# Fitting an antibody Fv to an Actinomadura XRE family regulator

The binding site on this XRE family transcriptional regulator from Actinomadura posed a problem of mixed chemistry. Nonpolar side chains lay among charged groups, amides and exposed backbone, spread over helices, strands and loops. A binder had to cover the greasy surfaces while compensating any polar groups that it took away from water.

Target sequence: MPCIFLLKFRRVARMASRITHGPAIKAIRKALGIRQDALAQQVGISKSYLSRIENAVEVPELNATTKRLADRLGVPLDAITYPVPDAALLQESA

Starting Fv: VH: QVQLVQSGAEVKKPGSSVKVSCKASGGSIYVYPFSWVRQAPGQGLEWMGGINPIFDVINYAQKFQGRVTITADESTSTAYMELSSLRSEDTAVYYCARAGLGSPVLIFWGQGTLVTVSS VL: DIQMTQSPSSLSASVGDRVTITCRASQSIESFLNWYQQKPGKAPKLLIYAGSKLQSGVPSRFSGSGSGTDFTLTISSLQPEDFATYYCQQDFTLPRTFGQGTKVEIK

Predicted starting complex, target first:
């Protein structure tokens, strides 16, 4: 309770949410010469899922896979994510 | 609730072009994938292509490559589909549809736009 | 492209009947299979996604099963409002593809 409690009380203002920037992942992967299937395997996802992300057919919120992708590509997380206003995300949740 | 409102029915001559609009209500940011799906009279559904407006990523079905242009205007929350070199077999109802965040599934559909191509 | 084949193309059934519609993909699509209902003059309505997950607001008499290449939509007790055409559709890879449809007529 205390550690989770501390984290909750440090968030006074709403932060902008971030989504996975699939086209940035694709561009960086191609520039590094990494095969799509190889990247997918290295981060523990299917090639088909990585393809849907890269083509922006599926737009995940920032998640553990996004973090593994940034790590494998050797880039900051901000290089492969995009900020969105919380209002846009709240419309989906409602 | 999210609503997709499409432009009105059109009657076109062969060889012309048509541009159908799809306006999304309630959103200020176009982070969601949109698709265009058509249905000829008495026939099934056929995916034509889609766009992610915020990233400006466009994917076309091979059948329509070269004749279809899909665009979006983030400032008006409106997606567009333009089909050129129209033929009688392009007579169909054209639907726009939107996915949710983090999902490829097309959940929200416009009311459809009838395009009739006749000589 | 992944071809989606539905069976049957049409059927007639009575209120209360159990109705089963099948969909076969030309290659594995894992569980990336959706089912839509379409009534005349209306846009398609999502019923089932990810092979078996029931969309919010859809009656529990609708269910989906299957994975890989073979999928089934079941209506456990057909109601008068279930008169419609049903489509399967895959989201596994582009292009998105639909089955040819199954028209369900109430006797």
């Amino acid at each position: 309770m205390p550690c989770i409690f501390l984290l909750k009380f440090r968030r006074v203002a709403r932060m902008a949410s971030r989504i996975t920037h699939g086209p940035a992942i694709k561009a960086i992967r191609k520039a590094l010469g990494i095969r799509q299937d190889a990247l997918a395997q290295q981060v523990g996802i299917s090639k088909s899922y990585l393809s849907r992300i890269e083509n922006a057919v599926e737009v995940p919120e920032l998640n553990a896979t996004t973090k593994r992708l940034a790590d494998r590509l050797g880039v900051p997380l901000d290089a492969i994510t995009y900020p969105v206003p919380d209002a846009a995300l709240l419309q989906e949740s409602a | 609730q999210v609503q997709l409102v499409q432009s009105g029915a059109e009657v076109k001559k062969p060889g012309s072009s048509v541009k159908v609009s799809c306006k999304a209500s309630g959103g200020s940011i176009y982070v969601y994938p949109f698709s265009w799906v058509r249905q000829a009279p008495g026939q099934g559904l056929e995916w034509m292509g889609g766009i992610n407006p915020i990233f400006d990523v466009i994917n076309y079905a091979q059948k329509f490559q070269g004749r279809v242009t899909i665009t979006a205007d983030e400032s008006t929350s409106t997606a567009y589909m333009e089909l050129s070199s129209l033929r009688s077999e392009d007579t169909a109802v054209y639907y726009c549809a939107r996915a949710g965040l983090g999902s490829p599934v097309l959940i929200f559909w416009g009311q459809g736009t009838l395009v009739t191509v006749s000589s | 492209d992944i071809q989606m084949t539905q069976s049957p193309s049409s059927l007639s059934a009575s209120v209360g009947d159990r109705v089963t519609i099948t969909c076969r993909a030309s290659q594995s699509i894992e569980s990336f299979l959706n089912w839509y209902q379409q009534k005349p003059g209306k846009a398609p309505k999502l019923l089932i996604y990810a092979g078996s997950k029931l969309q919010s607001g859809v009656p529990s008499r609708f269910s989906g099963s299957g994975s890989g290449t073979d999928f089934t939509l079941t209506i456990s007790s057909l109601q008068p409002e279930d008169f419609a055409t049903y489509y399967c559709q895959q989201d596994f890879t582009l292009p998105r593809t639909f089955g040819q449809g199954t028209k369900v007529e109430i006797k």

All structures and binding effects described here were predicted by computer, and none was measured at the bench. Residues are numbered sequentially along each chain, without an antibody numbering scheme. Binder residues carry VH or VL, and the rest belong to the target. Each round was built on, and compared with, the best design so far, called the reference.

## CDR-H3 and its surroundings

In round 1, VH S103A, VH F108L and VL D91K within the binding region were predicted to strongly disfavor binding. The original residues had only grazed the target, yet the variant could not be placed on it reliably. Reversing a negative charge near target Arg52 may have caused repulsion, although that substitution was not tested alone.

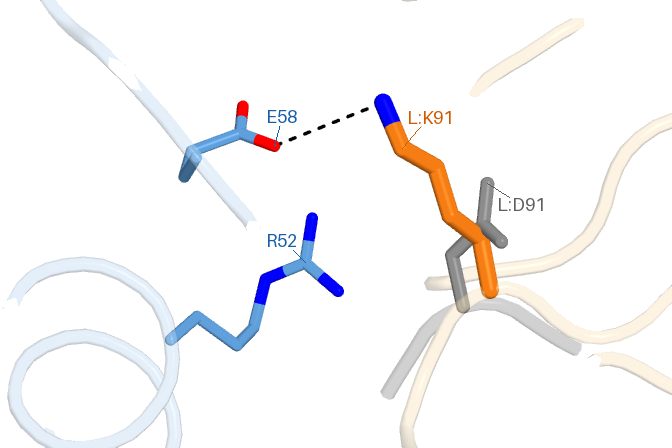
VL D91K near target Arg52 and Glu58, with the old side chain in gray, the new one in orange and target residues in blue. Only one of the repeated predictions is pictured each time, with dashes for its possible hydrogen bonds; the text counts only contacts that most of the models share.

In round 2, when the binder carried VH G102D, its predicted affinity held steady. The glycine had formed a backbone-to-backbone hydrogen bond with target Val59. The aspartate rested against Pro60 instead, while VH Leu101 left Glu61 and took over the bond to Val59. That handover may explain the even result. The starting design remained the reference.

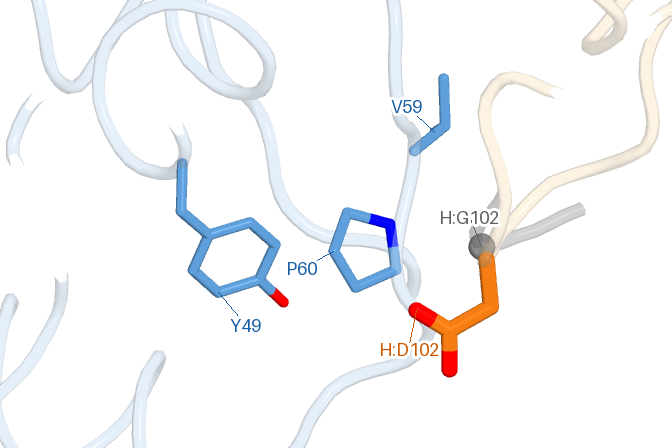
VH G102D with target Tyr49, Val59 and Pro60.

Round 3's variant, with VH V31I, VH P104A and VL D91S, was dropped for weaker predicted binding. In CDR-H1, the isoleucine kept target Val84 but traded Ile19 for Ala88. The alanine lost the proline's packing against Glu58, and the serine remained at the fringe of Arg52. VH Pro33 and VH Val57 also lost contacts, suggesting a generally looser fit.

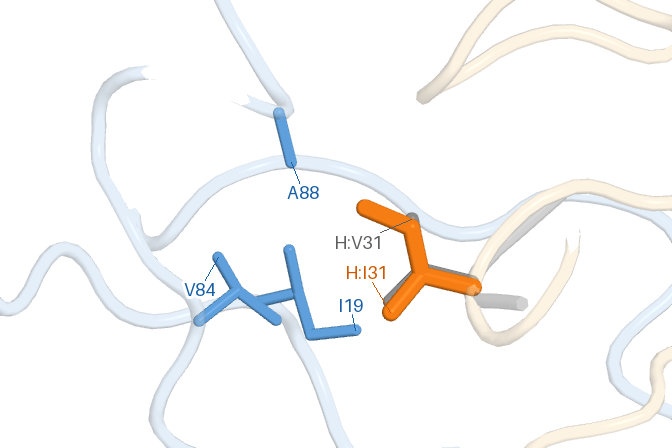
VH V31I with target Ile19, Val84 and Ala88.

## CDR-H2 and the patch around target Pro23

With VH P33R, VH F55L and VH V57P in place in round 4, predicted binding fell sharply, and no dependable complex emerged. VH Phe55 had nestled against target Ile19, His21, Pro23 and Tyr82. VH Val57 had covered Pro23, Asn55 and Ala56, while VH Pro33 had met target Val57 and Val59. Any of the substitutions could have disturbed this largely nonpolar packing.

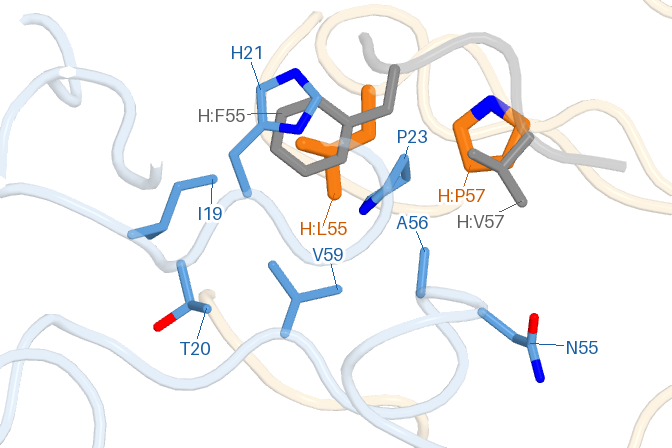
VH F55L and VH V57P with target Ile19, His21, Pro23, Asn55 and Ala56.

The round 5 variant, carrying VH F55T, VL F92Q and VL R96F, was predicted to lose much of its affinity, and its position was uncertain. It gave up aromatic rings at both the Pro23 patch and target Ser48, where VL Phe92 had packed. These losses seemed likelier causes than replacing VL Arg96, which had only brushed target Val57.

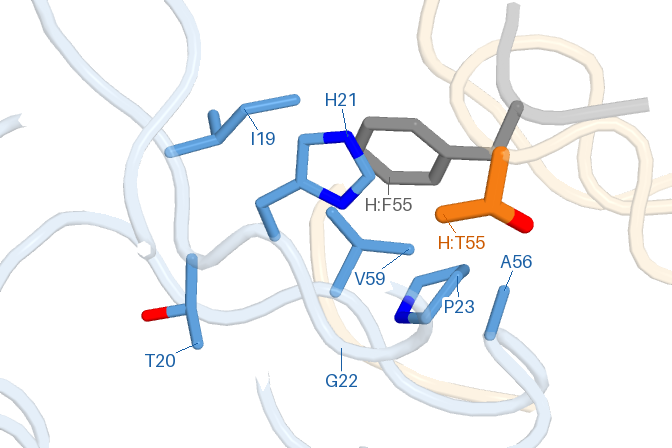
VH F55T, laid onto the earlier design's pose, with target Ile19, His21 and Pro23.

In round 6, VH V31L, VH F55N and VH L101Y were computed to disfavor binding heavily. The substitutions enlarged the side chains facing target Ile19, Val84 and Glu61, and put a polar amide where the phenyl ring had been. Without a trustworthy bound structure, crowding could not be distinguished from lost packing.

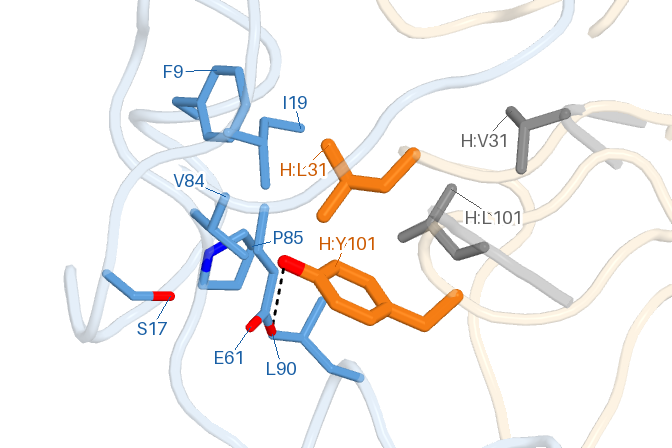
VH L101Y and VH V31L with target Ile19, Glu61 and Val84.

When the binder carried VH F55A alone in round 7, its predicted affinity fell steeply, and it found no well-defined seat on the target. This isolated the contribution of the ring. A methyl group cannot span the surface from Ile19 to Tyr82, so the patch probably needed a broad, flat hydrophobic partner.

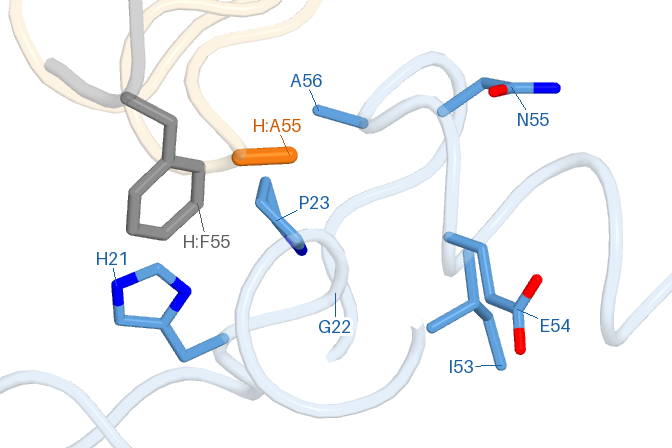
VH F55A, laid onto the earlier design's pose, with target His21, Pro23 and Ala56.

Round 8's combination of VH F55V, VH L101I and VH S103I was discarded, with far weaker modelled binding and no reliable placement. Valine kept the hydrophobic character of VH Phe55 without its reach, consistent with a need for shape as well as greasiness. The isoleucines, introduced at positions near target Glu61, Val57 and Glu58, may also have contributed.

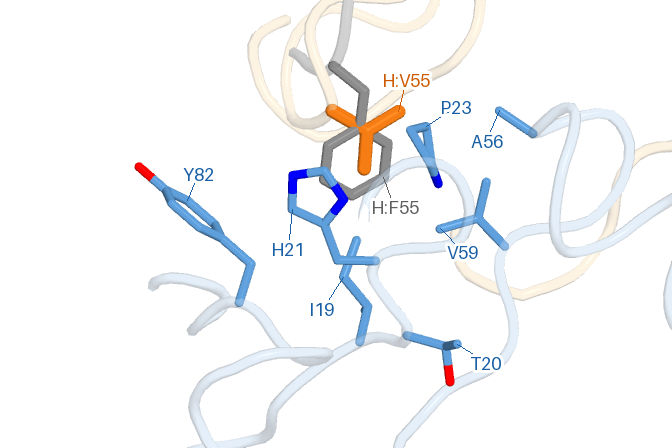
VH F55V with target Ile19, His21, Pro23 and Tyr82.

## The loops facing target Val59 and Gln91

With VH S28V, VH N52L and VH G102V in place in round 9, predicted binding rose. VH Val28 just reached target Gln91, where the serine had made no lasting contact. VH Leu52 gave up the asparagine's hydrogen bond to the Ala56 backbone. VH Val102 lost the bond to Val59, instead lying against Glu61 and bonding through its backbone to Glu92.

The binder also shifted. VH Tyr32 settled against Ala88 and Gln91, and VH Phe55 reached Val59, while VH Pro33 and VH Val57 lost packing. The new seating apparently outweighed the lost bonds, though no single substitution could be credited. This variant became the reference.

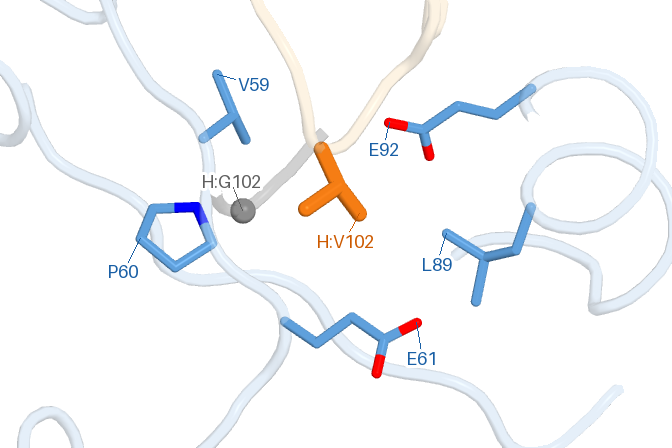
VH G102V with target Val59, Glu61 and Glu92.

The round 10 variant, with VH Y32R, VH L52N and VL D91T, was expected to lose a great deal of affinity and gave no credible complex. VH Tyr32 had both packed against and hydrogen-bonded to target Ala88 and Gln91, a role that flexible arginine might fill poorly. However, the VL Asp91 backbone had also bonded to Arg52, and the effect of restoring VH Asn52 could not be separated.

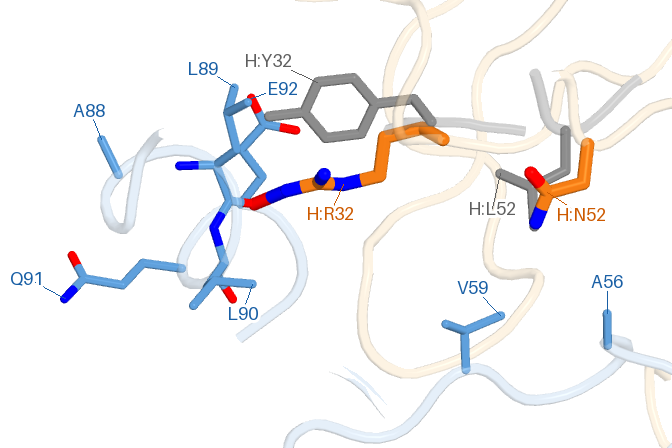
VH Y32R and VH L52N with target Ala56, Val59, Ala88 and Gln91.

In round 11, VH V102G, VL T93D and VL P95T were predicted to favor binding, and all passed into the new reference. The restored glycine recovered its backbone bond with target Val59. VH Tyr30 gained packing against Pro85 and VH Pro104 against target Val57, although VH Phe55 lost Ile19. VL Asp93 lay at the edge of Arg52, perhaps adding some charge attraction, while VL Thr95 made no persistent contact. The backbone pairing was a plausible but unisolated cause.

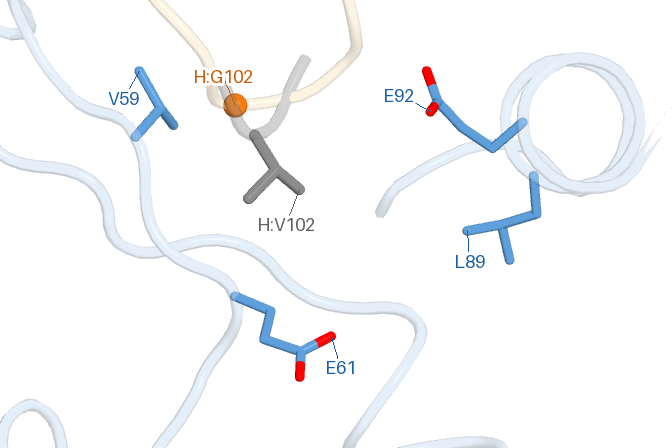
VH V102G with target Val59, Glu61 and Glu92.

When the binder carried VH F55G, VH R98S and VL F32I in round 12, its predicted affinity plunged, leaving no clear binding mode. Removing VH Phe55 might have sufficed, given round 7. The variant also lacked the arginine that had hydrogen-bonded to target Gln91 and the CDR-L1 ring that had lain against Arg52.

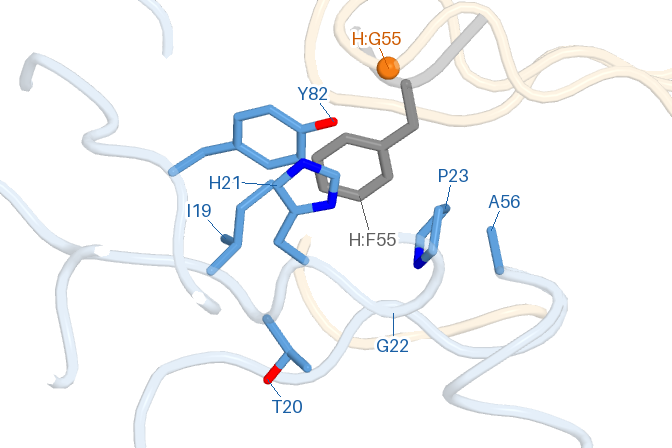
VH F55G with target Ile19, His21, Pro23 and Tyr82.

Round 13's variant, with VH R98H, VH G102W and VL D93I, was set aside for poorer computed binding. The histidine made no lasting contact, and target Gln91 also lost its hydrogen bonds to VH Gly26 and VH Tyr32. The tryptophan reached Ile19 but gave up the Val59 backbone bond, while the isoleucine stayed peripheral. Added bulk apparently did not repay the lost polar contacts.

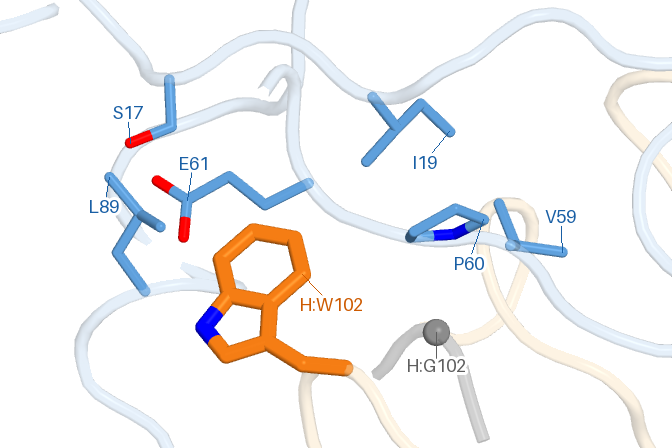
VH G102W with target Ile19, Val59, Pro60 and Glu61.

With only VH R98Y in place in round 14, predicted binding fell a long way. The tyrosine hydrogen-bonded to target Glu92 instead of Gln91. VH Tyr32 lost its hold on Gln91 and met Leu89, while VH Phe55 exchanged Val59 for Ile19. The arginine therefore seemed to help organize the contacts around Gln91, a reading that also fitted the serine and histidine variants.

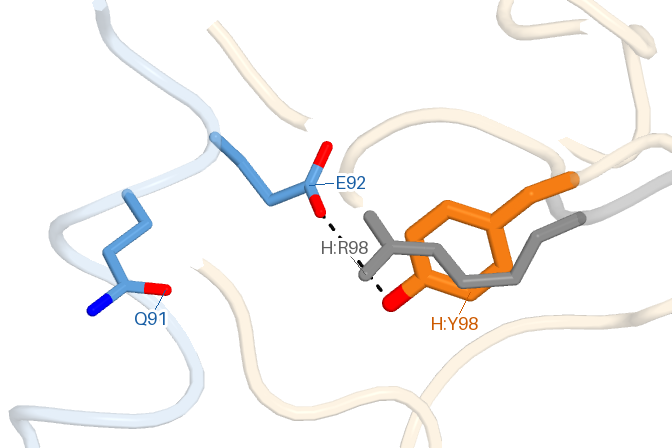
VH R98Y with target Gln91 and Glu92.

## CDR-L3 and CDR-H1

The VL L94K variant of round 15 was predicted to gain affinity and became the reference. The leucine had leaned on target Val57, whereas the lysine lay along Asn55, and VH Phe55 regained Ile19. A long side chain with a polar tip may have suited the surface around Asn55. It also brought a positive charge close to target Lys26, however, so the contacts only partly explained the gain.

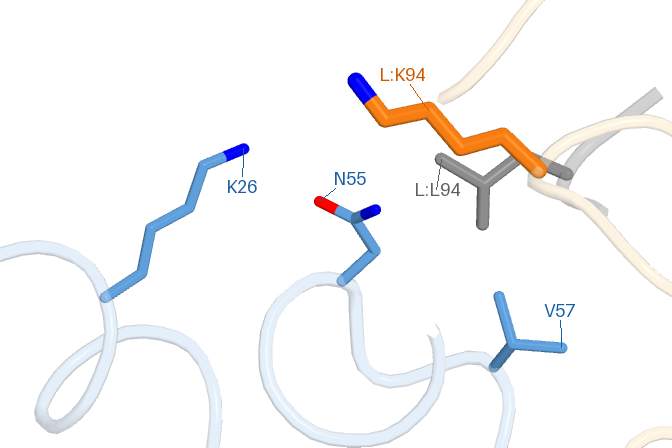
VL L94K with target Lys26, Asn55 and Val57.

In round 16, VH Y30F had a neutral influence on predicted binding and was not kept. The tyrosine had skimmed target Tyr82 and Pro85, and the phenylalanine sat more firmly against Pro85. Neither the hydroxyl nor the closer packing appeared to matter much.

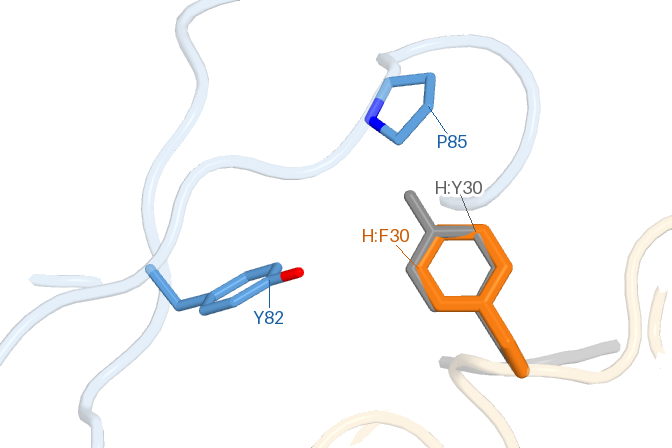
VH Y30F with target Tyr82 and Pro85.

The round 17 variant, with VH G26P, VH V28I and VL K94R, was predicted to keep roughly the affinity of the reference, which stayed unchanged. The proline lost a faint contact with target Gln91, and the isoleucine traded glancing contacts at Ala88 and Gln91 for others nearby. Arginine, like lysine, lay against Asn55 and close to Lys26, suggesting that either could serve there.

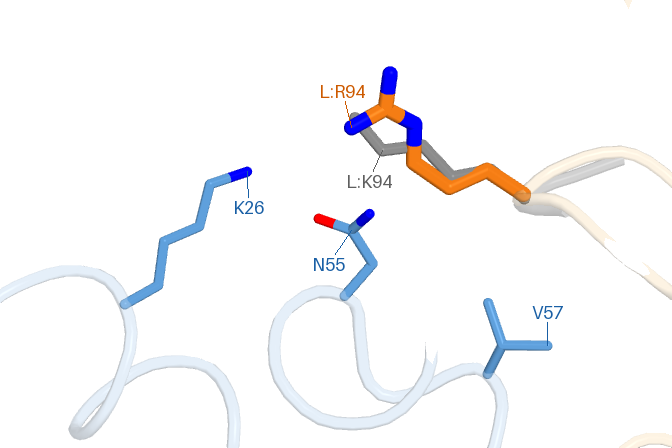
VL K94R with target Lys26, Asn55 and Val57.

## The whole interface

The best design overall came from round 15 and was predicted to bind far better than the start. It carried VH S28V, VH N52L, VL T93D, VL L94K and VL P95T, with VH position 102 back at glycine, and its interface was modelled with confidence.

Final Fv: VH: QVQLVQSGAEVKKPGSSVKVSCKASGGVIYVYPFSWVRQAPGQGLEWMGGILPIFDVINYAQKFQGRVTITADESTSTAYMELSSLRSEDTAVYYCARAGLGSPVLIFWGQGTLVTVSS VL: DIQMTQSPSSLSASVGDRVTITCRASQSIESFLNWYQQKPGKAPKLLIYAGSKLQSGVPSRFSGSGSGTDFTLTISSLQPEDFATYYCQQDFDKTRTFGQGTKVEIK

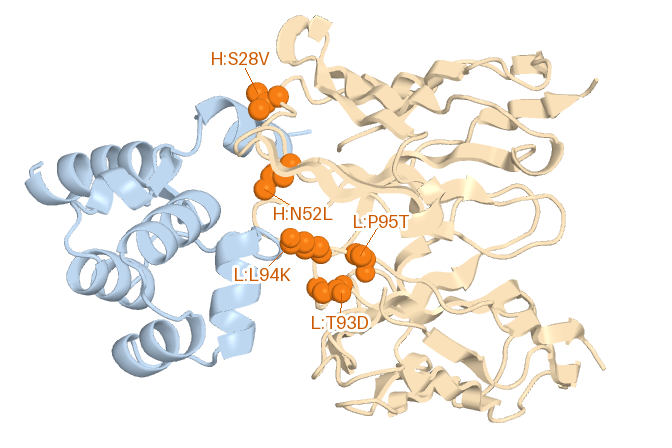
The final complex, with the target in pale blue, the binder in pale orange and side chains that differ from the start as orange spheres.

## What this target wanted from a binder

Most clearly, the predictions favored a broad aromatic side chain at VH position 55. Phenylalanine there covered target Ile19, His21, Pro23, Val59 and Tyr82, with VH Ile54 alongside at Tyr82. They also favored keeping VH Tyr32 for packing and hydrogen bonding around Ala88 and Gln91. Arginine was preferred at VH position 98, although it was not among the final design's firm contacts.

In CDR-H3, VH Gly102 paired with the Val59 backbone and VH Pro104 covered target Val57, though aspartate had been tolerated in place of that glycine in the starting design. Around target Ser48 and Arg52, the favored design used the rings of VL Phe32 and VL Phe92, with hydrogen bonds from VL Glu30 and the backbones of VL Asp91 and VL Phe92. A long, basic side chain at VL position 94 suited Asn55.

The predictions argued most directly against shrinking VH Phe55 or replacing VH Arg98 with tyrosine. Changes to VH Tyr32, VL Asp91, VL Phe32 and VL Phe92 also accompanied weaker predicted binding, but only in combination with other substitutions, so their individual costs remained uncertain.